# Mutating a minibinder against a PhiE125 gp8 family phage protein

The target was a phage protein of the PhiE125 gp8 family, possibly a single domain of it.

Target sequence: MRLTRTVAPAAAPLSVAQAKEQAEFEGDHRDSMIADQIAAAVDLLDGPTGWLGRAIVTQTWMLELPSWPSCLVLPVEPVQSVSVSYLDISGAEVQVSAESHYLLQNPGMAAELHWSSGWVPPAVSKTAPLPVRISMVAGYGDAAACPPAIRQAIRMLVAHWMAVREGVNVGNIVSEVPLAVGALLARYRRMV

Starting binder, 63 residues: MTLEEFEKIFEDYKKYLKERGISYSDKEMVKLALREFLESLGMEPGVVLILMRRIQNRMKEEQ

Structure prediction before any mutation:
Amino acid sequence: MRLTRTVAPAAAPLSVAQAKEQAEFEGDHRDSMIADQIAAAVDLLDGPTGWLGRAIVTQTWMLELPSWPSCLVLPVEPVQSVSVSYLDISGAEVQVSAESHYLLQNPGMAAELHWSSGWVPPAVSKTAPLPVRISMVAGYGDAAACPPAIRQAIRMLVAHWMAVREGVNVGNIVSEVPLAVGALLARYRRMV
Amino acid sequence: MTLEEFEKIFEDYKKYLKERGISYSDKEMVKLALREFLESLGMEPGVVLILMRRIQNRMKEEQ
Repeated sequence: MRLTRTVAPAAAPLSVAQAKEQAEFEGDHRDSMIADQIAAAVDLLDGPTGWLGRAIVTQTWMLELPSWPSCLVLPVEPVQSVSVSYLDISGAEVQVSAESHYLLQNPGMAAELHWSSGWVPPAVSKTAPLPVRISMVAGYGDAAACPPAIRQAIRMLVAHWMAVREGVNVGNIVSEVPLAVGALLARYRRMV
Repeated sequence: MTLEEFEKIFEDYKKYLKERGISYSDKEMVKLALREFLESLGMEPGVVLILMRRIQNRMKEEQ
């Protein structure tokens, strides 16, 4: 199977202006450095492969499978919607009707994709290795919808790296990391 | 954590990837493996996040 992001988030959950407001930085001379730290924090946390295991700002992921599953625990959360397609025996991409499937969603848990009663799985390409395609729109919403605890954790990571980047860290490579970052993020971490 | 300890962890992570046949070009699988590897060491979440970035940067330097 293969899982890839097909639509990136439109924005980071924390803007440079928001990061500067909290840190009271003078002027714009550090803007690119702050932007780099925000991007690094987002990269570490965001998505099914990030530390959170959850999409923060709305984004789209595609799961490619070798055959039809009987049901599927979705690898991305929180899921907003899904669409299904496949490569048929001639290699053409065919969309599956939205009425052929549904989501079971439990609060705080991964969504499950189920097939409607009476749906018969169509034949798929015999030459394509991953002919079944599941597209998932996921996230909490736009940047404004980002949970405050996640936004605050990003601010704390940015502040930490700005301090280290200015050469104030002597001795240990990884020292005095705030326990508060872990505590802020604990309830947003994807449950197994 | 000392530089010596970090270098050991970094070499162990590269070995972890090799044993699992994970290509360095598969960015998402590399990131997932890094998270799993560091957590297997029992580190605090904040330490995991800091090391994930340090190791990602070190991987880029070796490309």

The site centred on the target's Asp43–Gly53 stretch, with the hydrophobic Leu44 and Trp51, and extended to Trp161, Val174–Gly182 and Arg189. The binder faced it mainly with helices 2 and 3.

All structures and binding effects here were computed, not measured. Each trial mutated the best binder so far, called the reference. Mutated residues belong to the binder, and their contact partners to the target.

## Trial 1: Glu39Pro

Glu39, in helix 2, hydrogen-bonded to Trp51 and formed a salt bridge with Arg189. After Glu39Pro, the binder was predicted to bind far more loosely. No reliable complex emerged, probably because proline removed the charge and disrupted the helix.

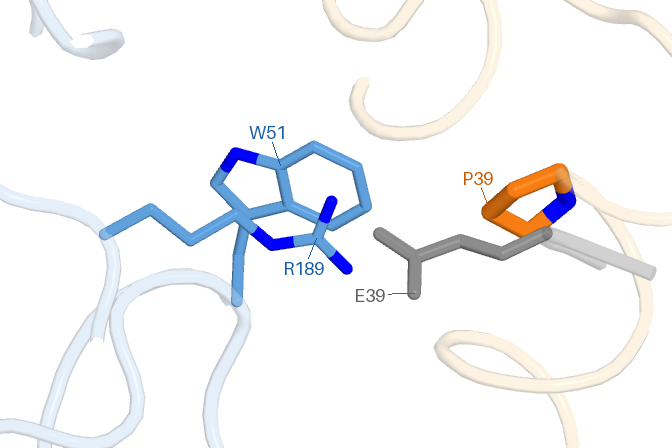
Glu39Pro near target Trp51 and Arg189, with the old side chain gray, the new orange and target residues blue. These views use one predicted model apiece and draw its polar contacts as dashes; some don't hold up in repeat predictions, and the text doesn't count them.

## Trial 2: Gly42Glu

Gly42 lay in a loop without lasting target contact. The mutation seemed to help predicted binding and entered the reference. Glu42 made no steady contact either, so its effect was probably indirect. Binder Arg35 gained a hydrogen bond to the Pro48 backbone, and the backbone of binder Pro45 gained one to Trp51, while Glu39 lost its own.

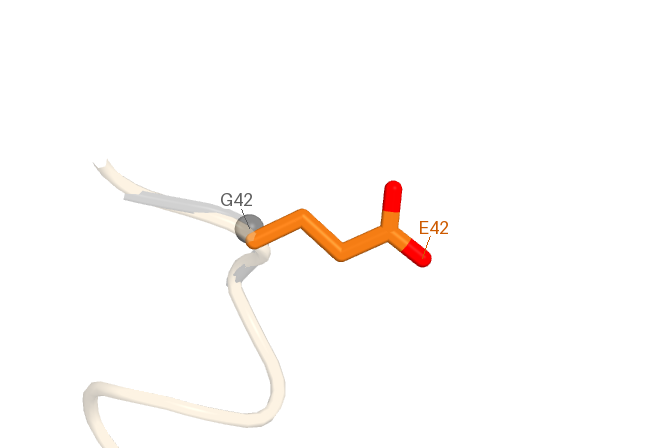
Gly42Glu, with the old binder overlaid on the new pose and no target residue nearby.

## Trial 3: Arg35Tyr, Val48Asn, Arg54Glu

Arg35 hydrogen-bonded to the backbone of Pro48 and Gly50. Both it and helix 3's Val48 lay against Trp51, while Arg54 had no steady partner. The modelled complex showed severely impaired binding, and its arrangement was uncertain. Losing arginine's backbone bonds and putting polar asparagine beside tryptophan were both plausible causes.

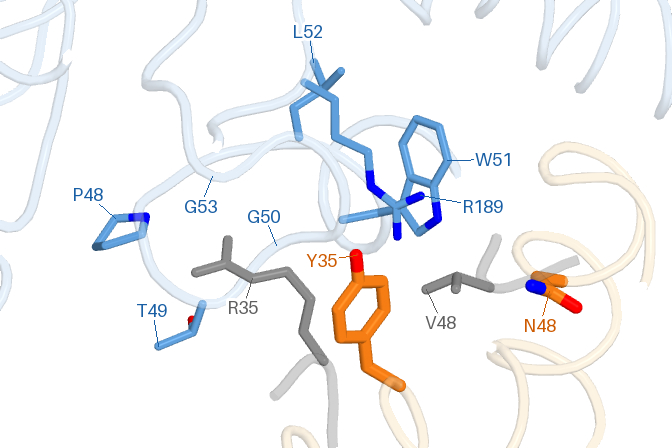
Arg35Tyr and Val48Asn near target Pro48–Gly53 and Arg189.

## Trial 4: Lys31Glu, Gly46Ser, Val48Pro, Leu49Ala

Lys31 formed a salt bridge with Asp43. In helix 3, Gly46 grazed the target, Val48 touched Trp51, and Leu49 nestled among Leu44, Trp51 and Val181. Predicted binding moved sharply downward, leaving no dependable placement. Charge repulsion at Asp43, helix strain from proline and a cavity left by alanine could each have contributed.

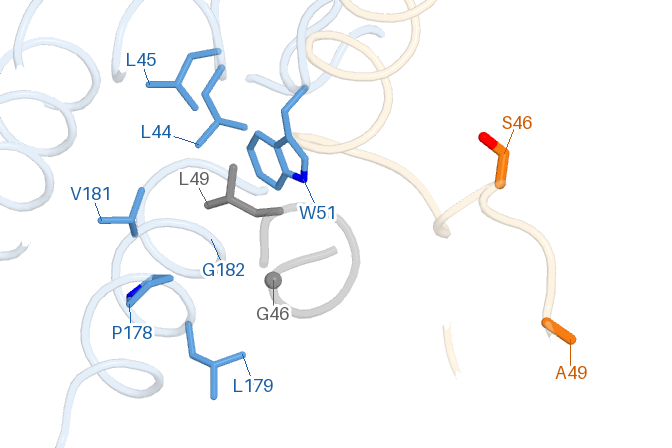
Leu49Ala and Gly46Ser, overlaid on the earlier pose, near target Leu44, Trp51 and Val181.

## Trial 5: Arg53Asn

Arg53, in helix 3, rested on Leu44 and Trp161. The predicted affinity with asparagine roughly equalled that of the reference, which was retained. Asn53 touched only Leu44, while binder Asp26 gained a salt bridge with Arg2. The long arginine appeared dispensable here.

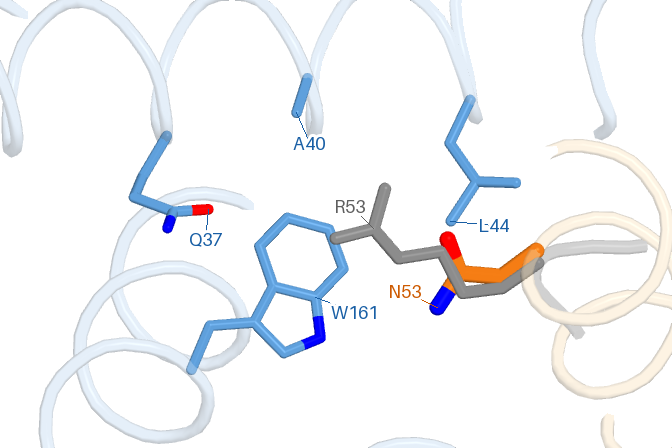
Arg53Asn near target Gln37, Ala40, Leu44 and Trp161.

## Trial 6: Leu3Lys, Lys27Tyr, Ile50Tyr

Binder Leu3 in helix 1 and Lys27 in helix 2 lacked steady contacts, while Ile50 in helix 3 touched Pro178 and Leu179. After these mutations, the binder was expected to bind more tightly and became the reference.

Tyr27 lay against Asp43 and hydrogen-bonded to it, and Tyr50 covered Val174 and Pro178. Lys3 brushed Asn172, which also formed a backbone hydrogen bond with binder Met1. Tyrosine offers both a broad ring and a hydroxyl, which may have suited these sites, but no mutation was tested alone.

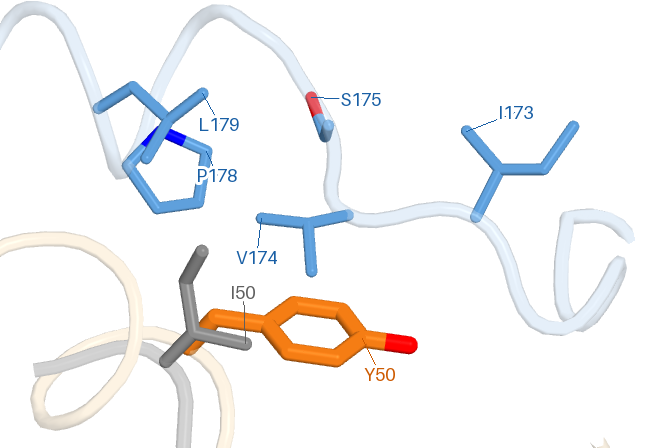
Ile50Tyr near target Val174, Pro178 and Leu179.

## Trial 7: Leu32Ala, Arg35Phe, Arg53Ala, Gln56Leu

Leu32 touched Thr49, and Arg35 held the neighbouring target backbone. Arg53 now reached Gln37 and Glu166 as well as Leu44 and Trp161, while Gln56 skimmed Asp43 and Leu44. The set seemed to hurt predicted binding badly, and no trustworthy complex formed. Phenylalanine could not supply arginine's hydrogen bonds, and the alanines probably sacrificed packing.

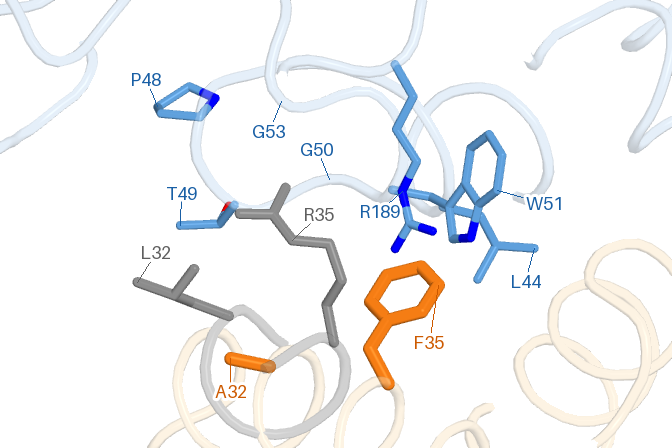
Arg35Phe and Leu32Ala near target Pro48–Trp51 and Arg189.

## Trial 8: Phe10Tyr

Phe10, in helix 1, had no lasting target contact. Following its mutation, the modelled complex showed essentially unchanged binding, so the reference stood. The added hydroxyl likewise found no steady partner on the target.

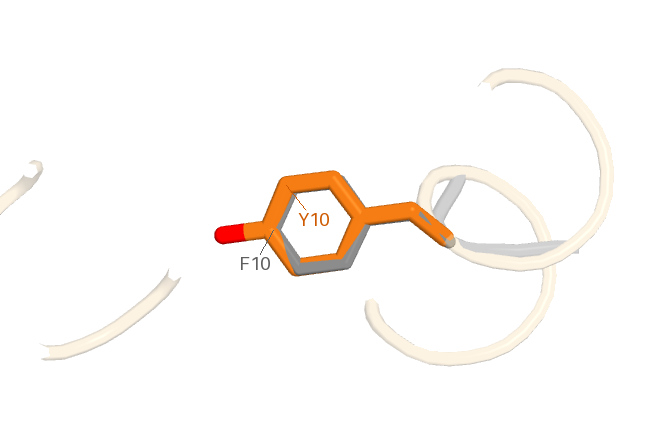
Phe10Tyr, with no target residue close enough to draw.

## Trial 9: Lys3Arg, Tyr27Phe, Glu28Leu, Arg53Lys

Lys3 brushed Asn172, Tyr27 hydrogen-bonded to Asp43, and Arg53 kept its contacts around Leu44. Glu28 hydrogen-bonded to Thr49 and touched Trp61. Predicted binding moved far downward, with no credible docking. Phenylalanine and leucine lack the polar groups that made two of helix 2's hydrogen bonds, a possible cause.

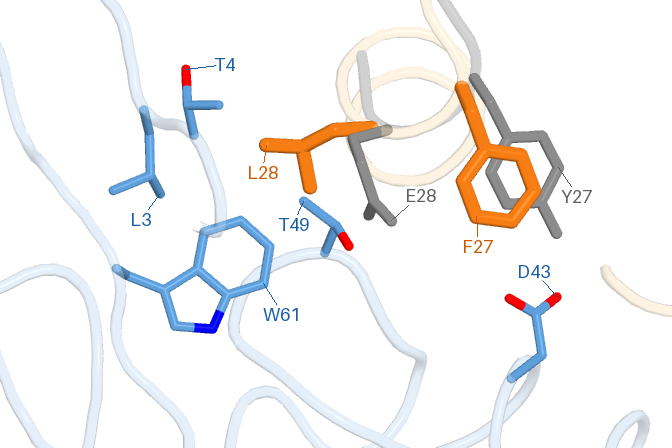
Glu28Leu and Tyr27Phe, overlaid on the earlier pose, near target Asp43, Thr49 and Trp61.

## Trial 10: Lys3Arg, Arg54Lys, Gln56Met

All three positions were peripheral: Lys3 grazed Asn172, Arg54 grazed Val170, and Gln56 grazed Asp43 and Leu44. The variant's computed affinity trailed the reference by a wide margin. No new side chain held a contact, and the binder shifted toward target Met1 and Leu3, losing Arg35's bond to Pro48. The faint original contacts did not explain so large a change.

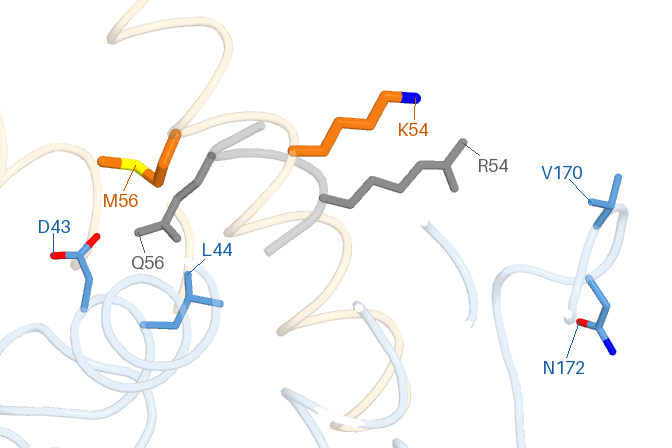
Arg54Lys and Gln56Met near target Asp43, Leu44, Val170 and Asn172.

## Trial 11: Val47Met

Val47, in helix 3, made only glancing contact with Leu179. After Val47Met, the binder was predicted to bind much more loosely. Methionine touched Leu179 just as lightly, but binder Met1, Arg35 and Pro45 lost their hydrogen bonds to Asn172, Pro48 and Trp51, respectively. The cost seemed to arise away from the mutation.

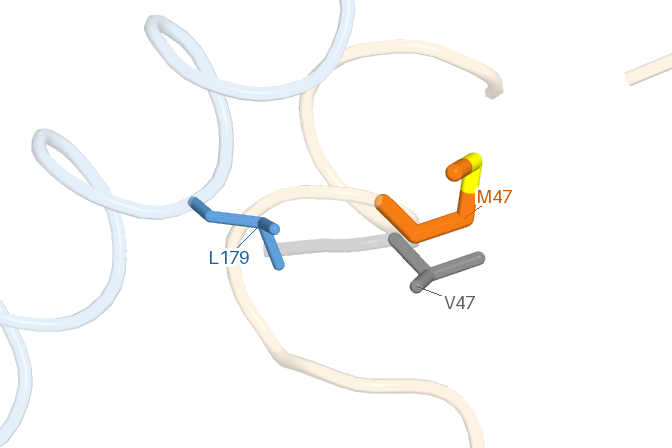
Val47Met beside target Leu179.

## Trial 12: Phe10Tyr, Tyr24Lys, Glu39Asp, Val47Met

Phe10 and the loop residue Tyr24 had no steady partners, Glu39 paired with Arg189, and Val47 grazed Leu179. The combination seemed to help predicted binding, and all four mutations entered the reference.

The shorter Asp39 preserved the salt bridge, and the other positions gained no contacts. Binder Arg35 now lay near the like-charged Arg189 and Arg190. The contacts did not explain the improvement. Since Val47Met alone had been damaging, its effect apparently depended on the accompanying mutations.

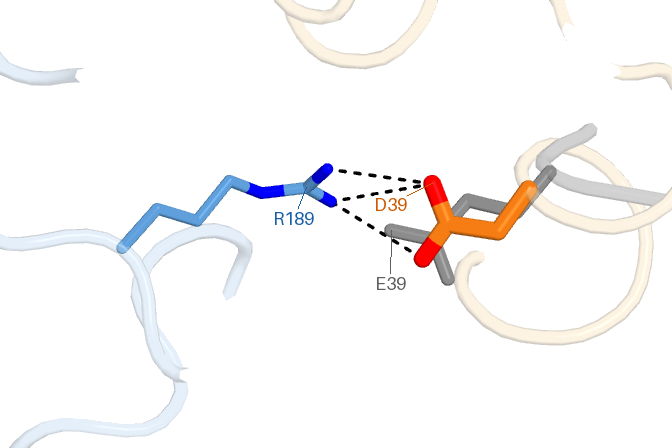
Glu39Asp beside target Arg189.

## Trial 13: Tyr27Asp, Glu44Phe, Leu49Trp, Met52Ile

Tyr27 bonded to Asp43, and the loop residue Glu44 brushed Leu179. Leu49 and Met52 both pressed against Trp51. The modelled complex showed greatly impaired binding and no well-defined geometry. Aspartate may have repelled Asp43, and tryptophan may have overfilled the space leucine occupied.

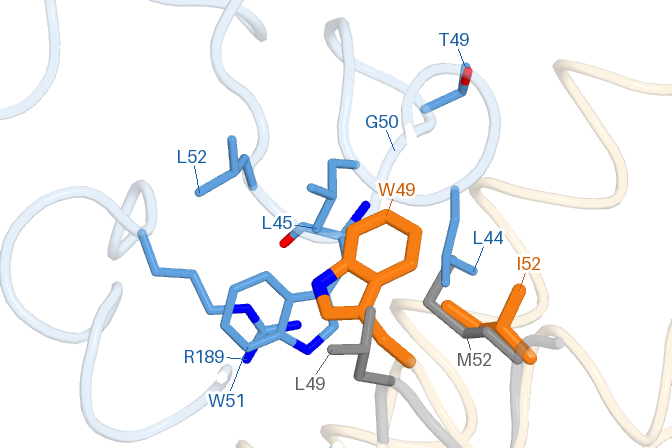
Leu49Trp and Met52Ile, overlaid on the earlier pose, near target Leu44, Leu45 and Trp51.

## Trial 14: Glu28Lys, Met29Pro, Leu32Ile

In helix 2, Glu28 and Leu32 contacted Thr49, while Met29 lay on target Arg2 and Leu3. Predicted binding fell steeply, and the binder could not be placed reliably. Proline and β-branched isoleucine suit helices less well than the residues they replaced, and lysine could not accept a hydrogen bond from Thr49.

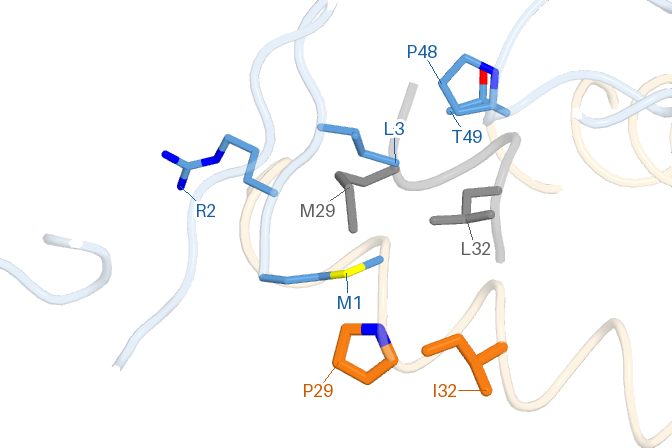
Met29Pro and Leu32Ile, overlaid on the earlier pose, near target Arg2, Leu3 and Thr49.

## Trial 15: Glu28Asp, Arg35Lys, Tyr50Phe

Glu28 bonded to Thr49, Arg35 bonded to the target backbone and lay on Trp51, and Tyr50 covered Val174 and Pro178. The variant's predicted affinity trailed that of the reference.

Asp28 traded Thr49 for Thr4 and the Arg5 backbone. Lys35 kept both backbone bonds but left Trp51, and Phe50 moved to Ile173. These conservative mutations preserved a bound arrangement, but apparently fitted it less well.

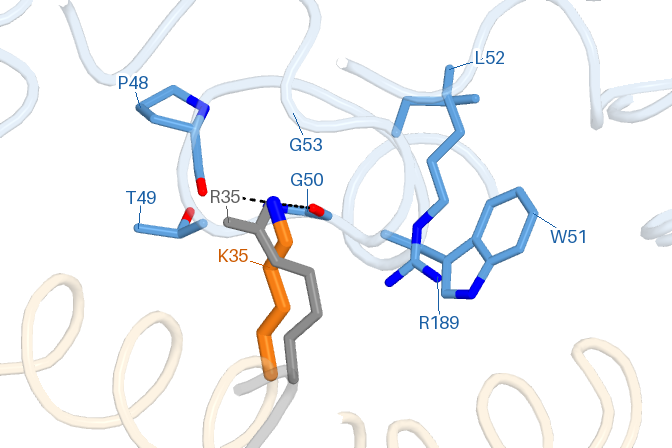
Arg35Lys near target Pro48, Gly50, Trp51 and Arg189.

## Trial 16: Tyr27His, Met29His, Arg53Gln

Tyr27 engaged Asp43, Met29 touched target Arg2 and Leu3, and Arg53 rested on Leu44 and Trp161. After these mutations, the binder was expected to bind far more loosely. Its position was unresolved. Because position 53 had earlier tolerated asparagine, the histidines were likelier causes, perhaps through poorer packing.

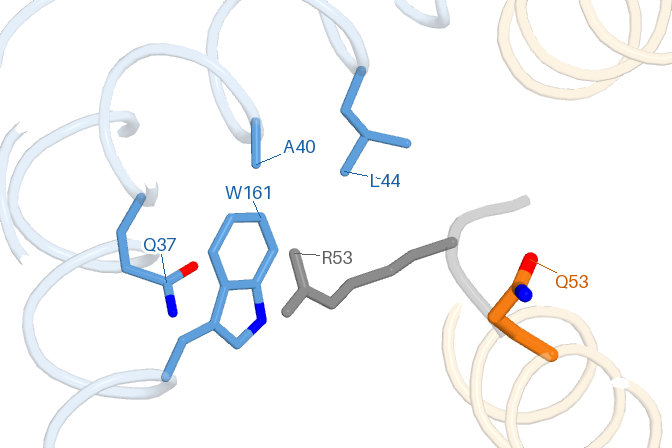
Arg53Gln, overlaid on the earlier pose, near target Leu44 and Trp161.

## Trial 17: Glu28Asp, Pro45Lys, Tyr50Phe

Glu28 contacted Thr49 and Trp61, and Tyr50 covered Val174 and Pro178. Pro45, at the start of helix 3, lay on Trp51 and hydrogen-bonded to it through the backbone. The set seemed to hurt predicted binding severely, yielding no convincing complex. The other two mutations had allowed docking in trial 15, which suggested, without proving, that proline's rigid ring mattered.

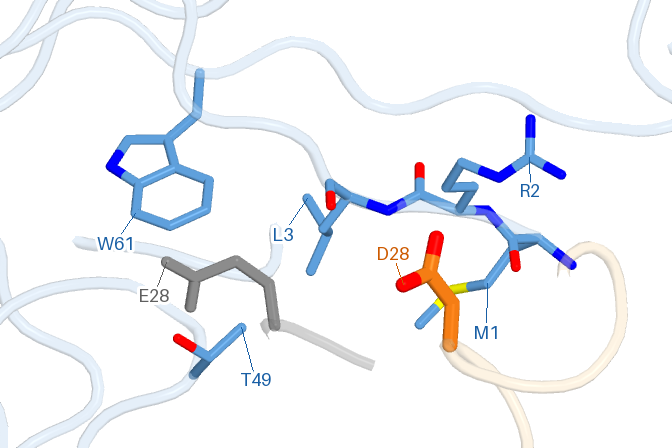
Glu28Asp, overlaid on the earlier pose, near target Arg2, Thr49 and Trp61.

## Trial 18: Tyr27Lys, Glu28Arg, Glu44Arg, Met47Glu

Tyr27 and Glu28 hydrogen-bonded to Asp43 and Thr49, respectively, while Glu44 and Met47 skimmed Leu179. The modelled complex showed heavily impaired binding, with no reliable orientation. Arginine at position 28 may have lost the Thr49 bond and repelled target Arg2, though four simultaneous charge changes obscured the cause.

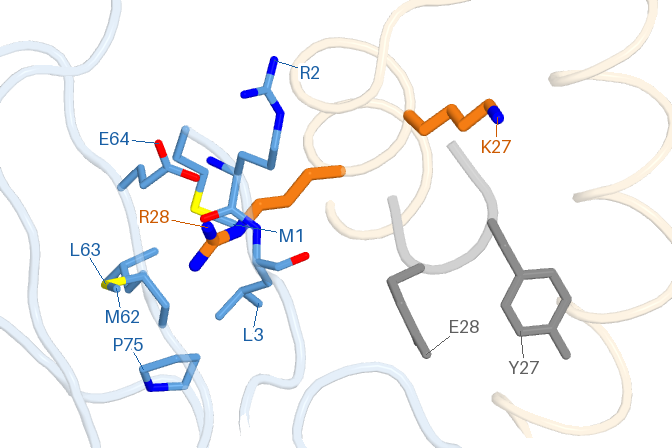
Glu28Arg and Tyr27Lys, overlaid on the earlier pose, near target Met1–Leu3 and Met62–Glu64.

## The final design

The best design came from trial 12. It carried Leu3Lys, Phe10Tyr, Tyr24Lys, Lys27Tyr, Glu39Asp, Gly42Glu, Val47Met and Ile50Tyr. It was predicted to bind far better than the starting binder, through a confidently modelled interface.

Final sequence: MTKEEFEKIYEDYKKYLKERGISKSDYEMVKLALREFLDSLEMEPGMVLYLMRRIQNRMKEEQ

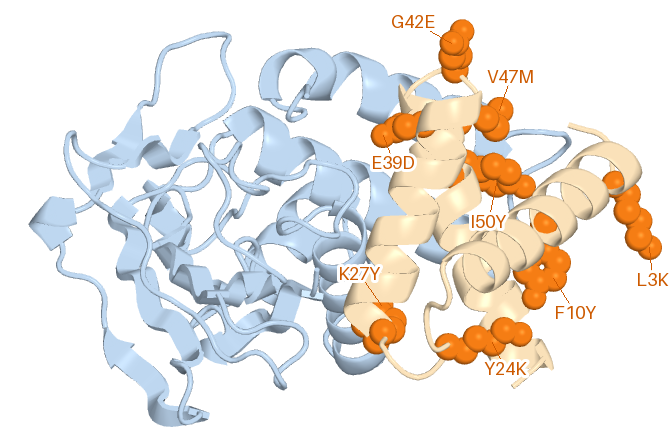
The final complex, with the target pale blue, the binder pale orange and mutated side chains as orange spheres.

## What the target wants from a binder

The predictions favored a largely polar helix 2. Tyr27 and Lys31 engaged target Asp43, Glu28 reached Thr49, and Arg35 bonded to the target backbone while lying on Trp51. Acidic side chains at binder positions 26 and 39 paired with Arg2 and Arg189, and Met29 and Leu32 supplied nonpolar packing.

In helix 3, they favored hydrophobic side chains around target Trp51: Pro45, Val48, Leu49 and Met52. Tyrosine at position 50 covered target Val174 and Pro178, while position 53 tolerated a shorter polar residue.

The predictions disfavored new prolines within helices, acids facing Asp43, aromatics at position 35 and large size changes at position 49. Most of this evidence came from combined mutations, so it implicated individual residues only tentatively. Even positions with little target contact could alter predicted binding, so they were best judged in the context of the whole sequence.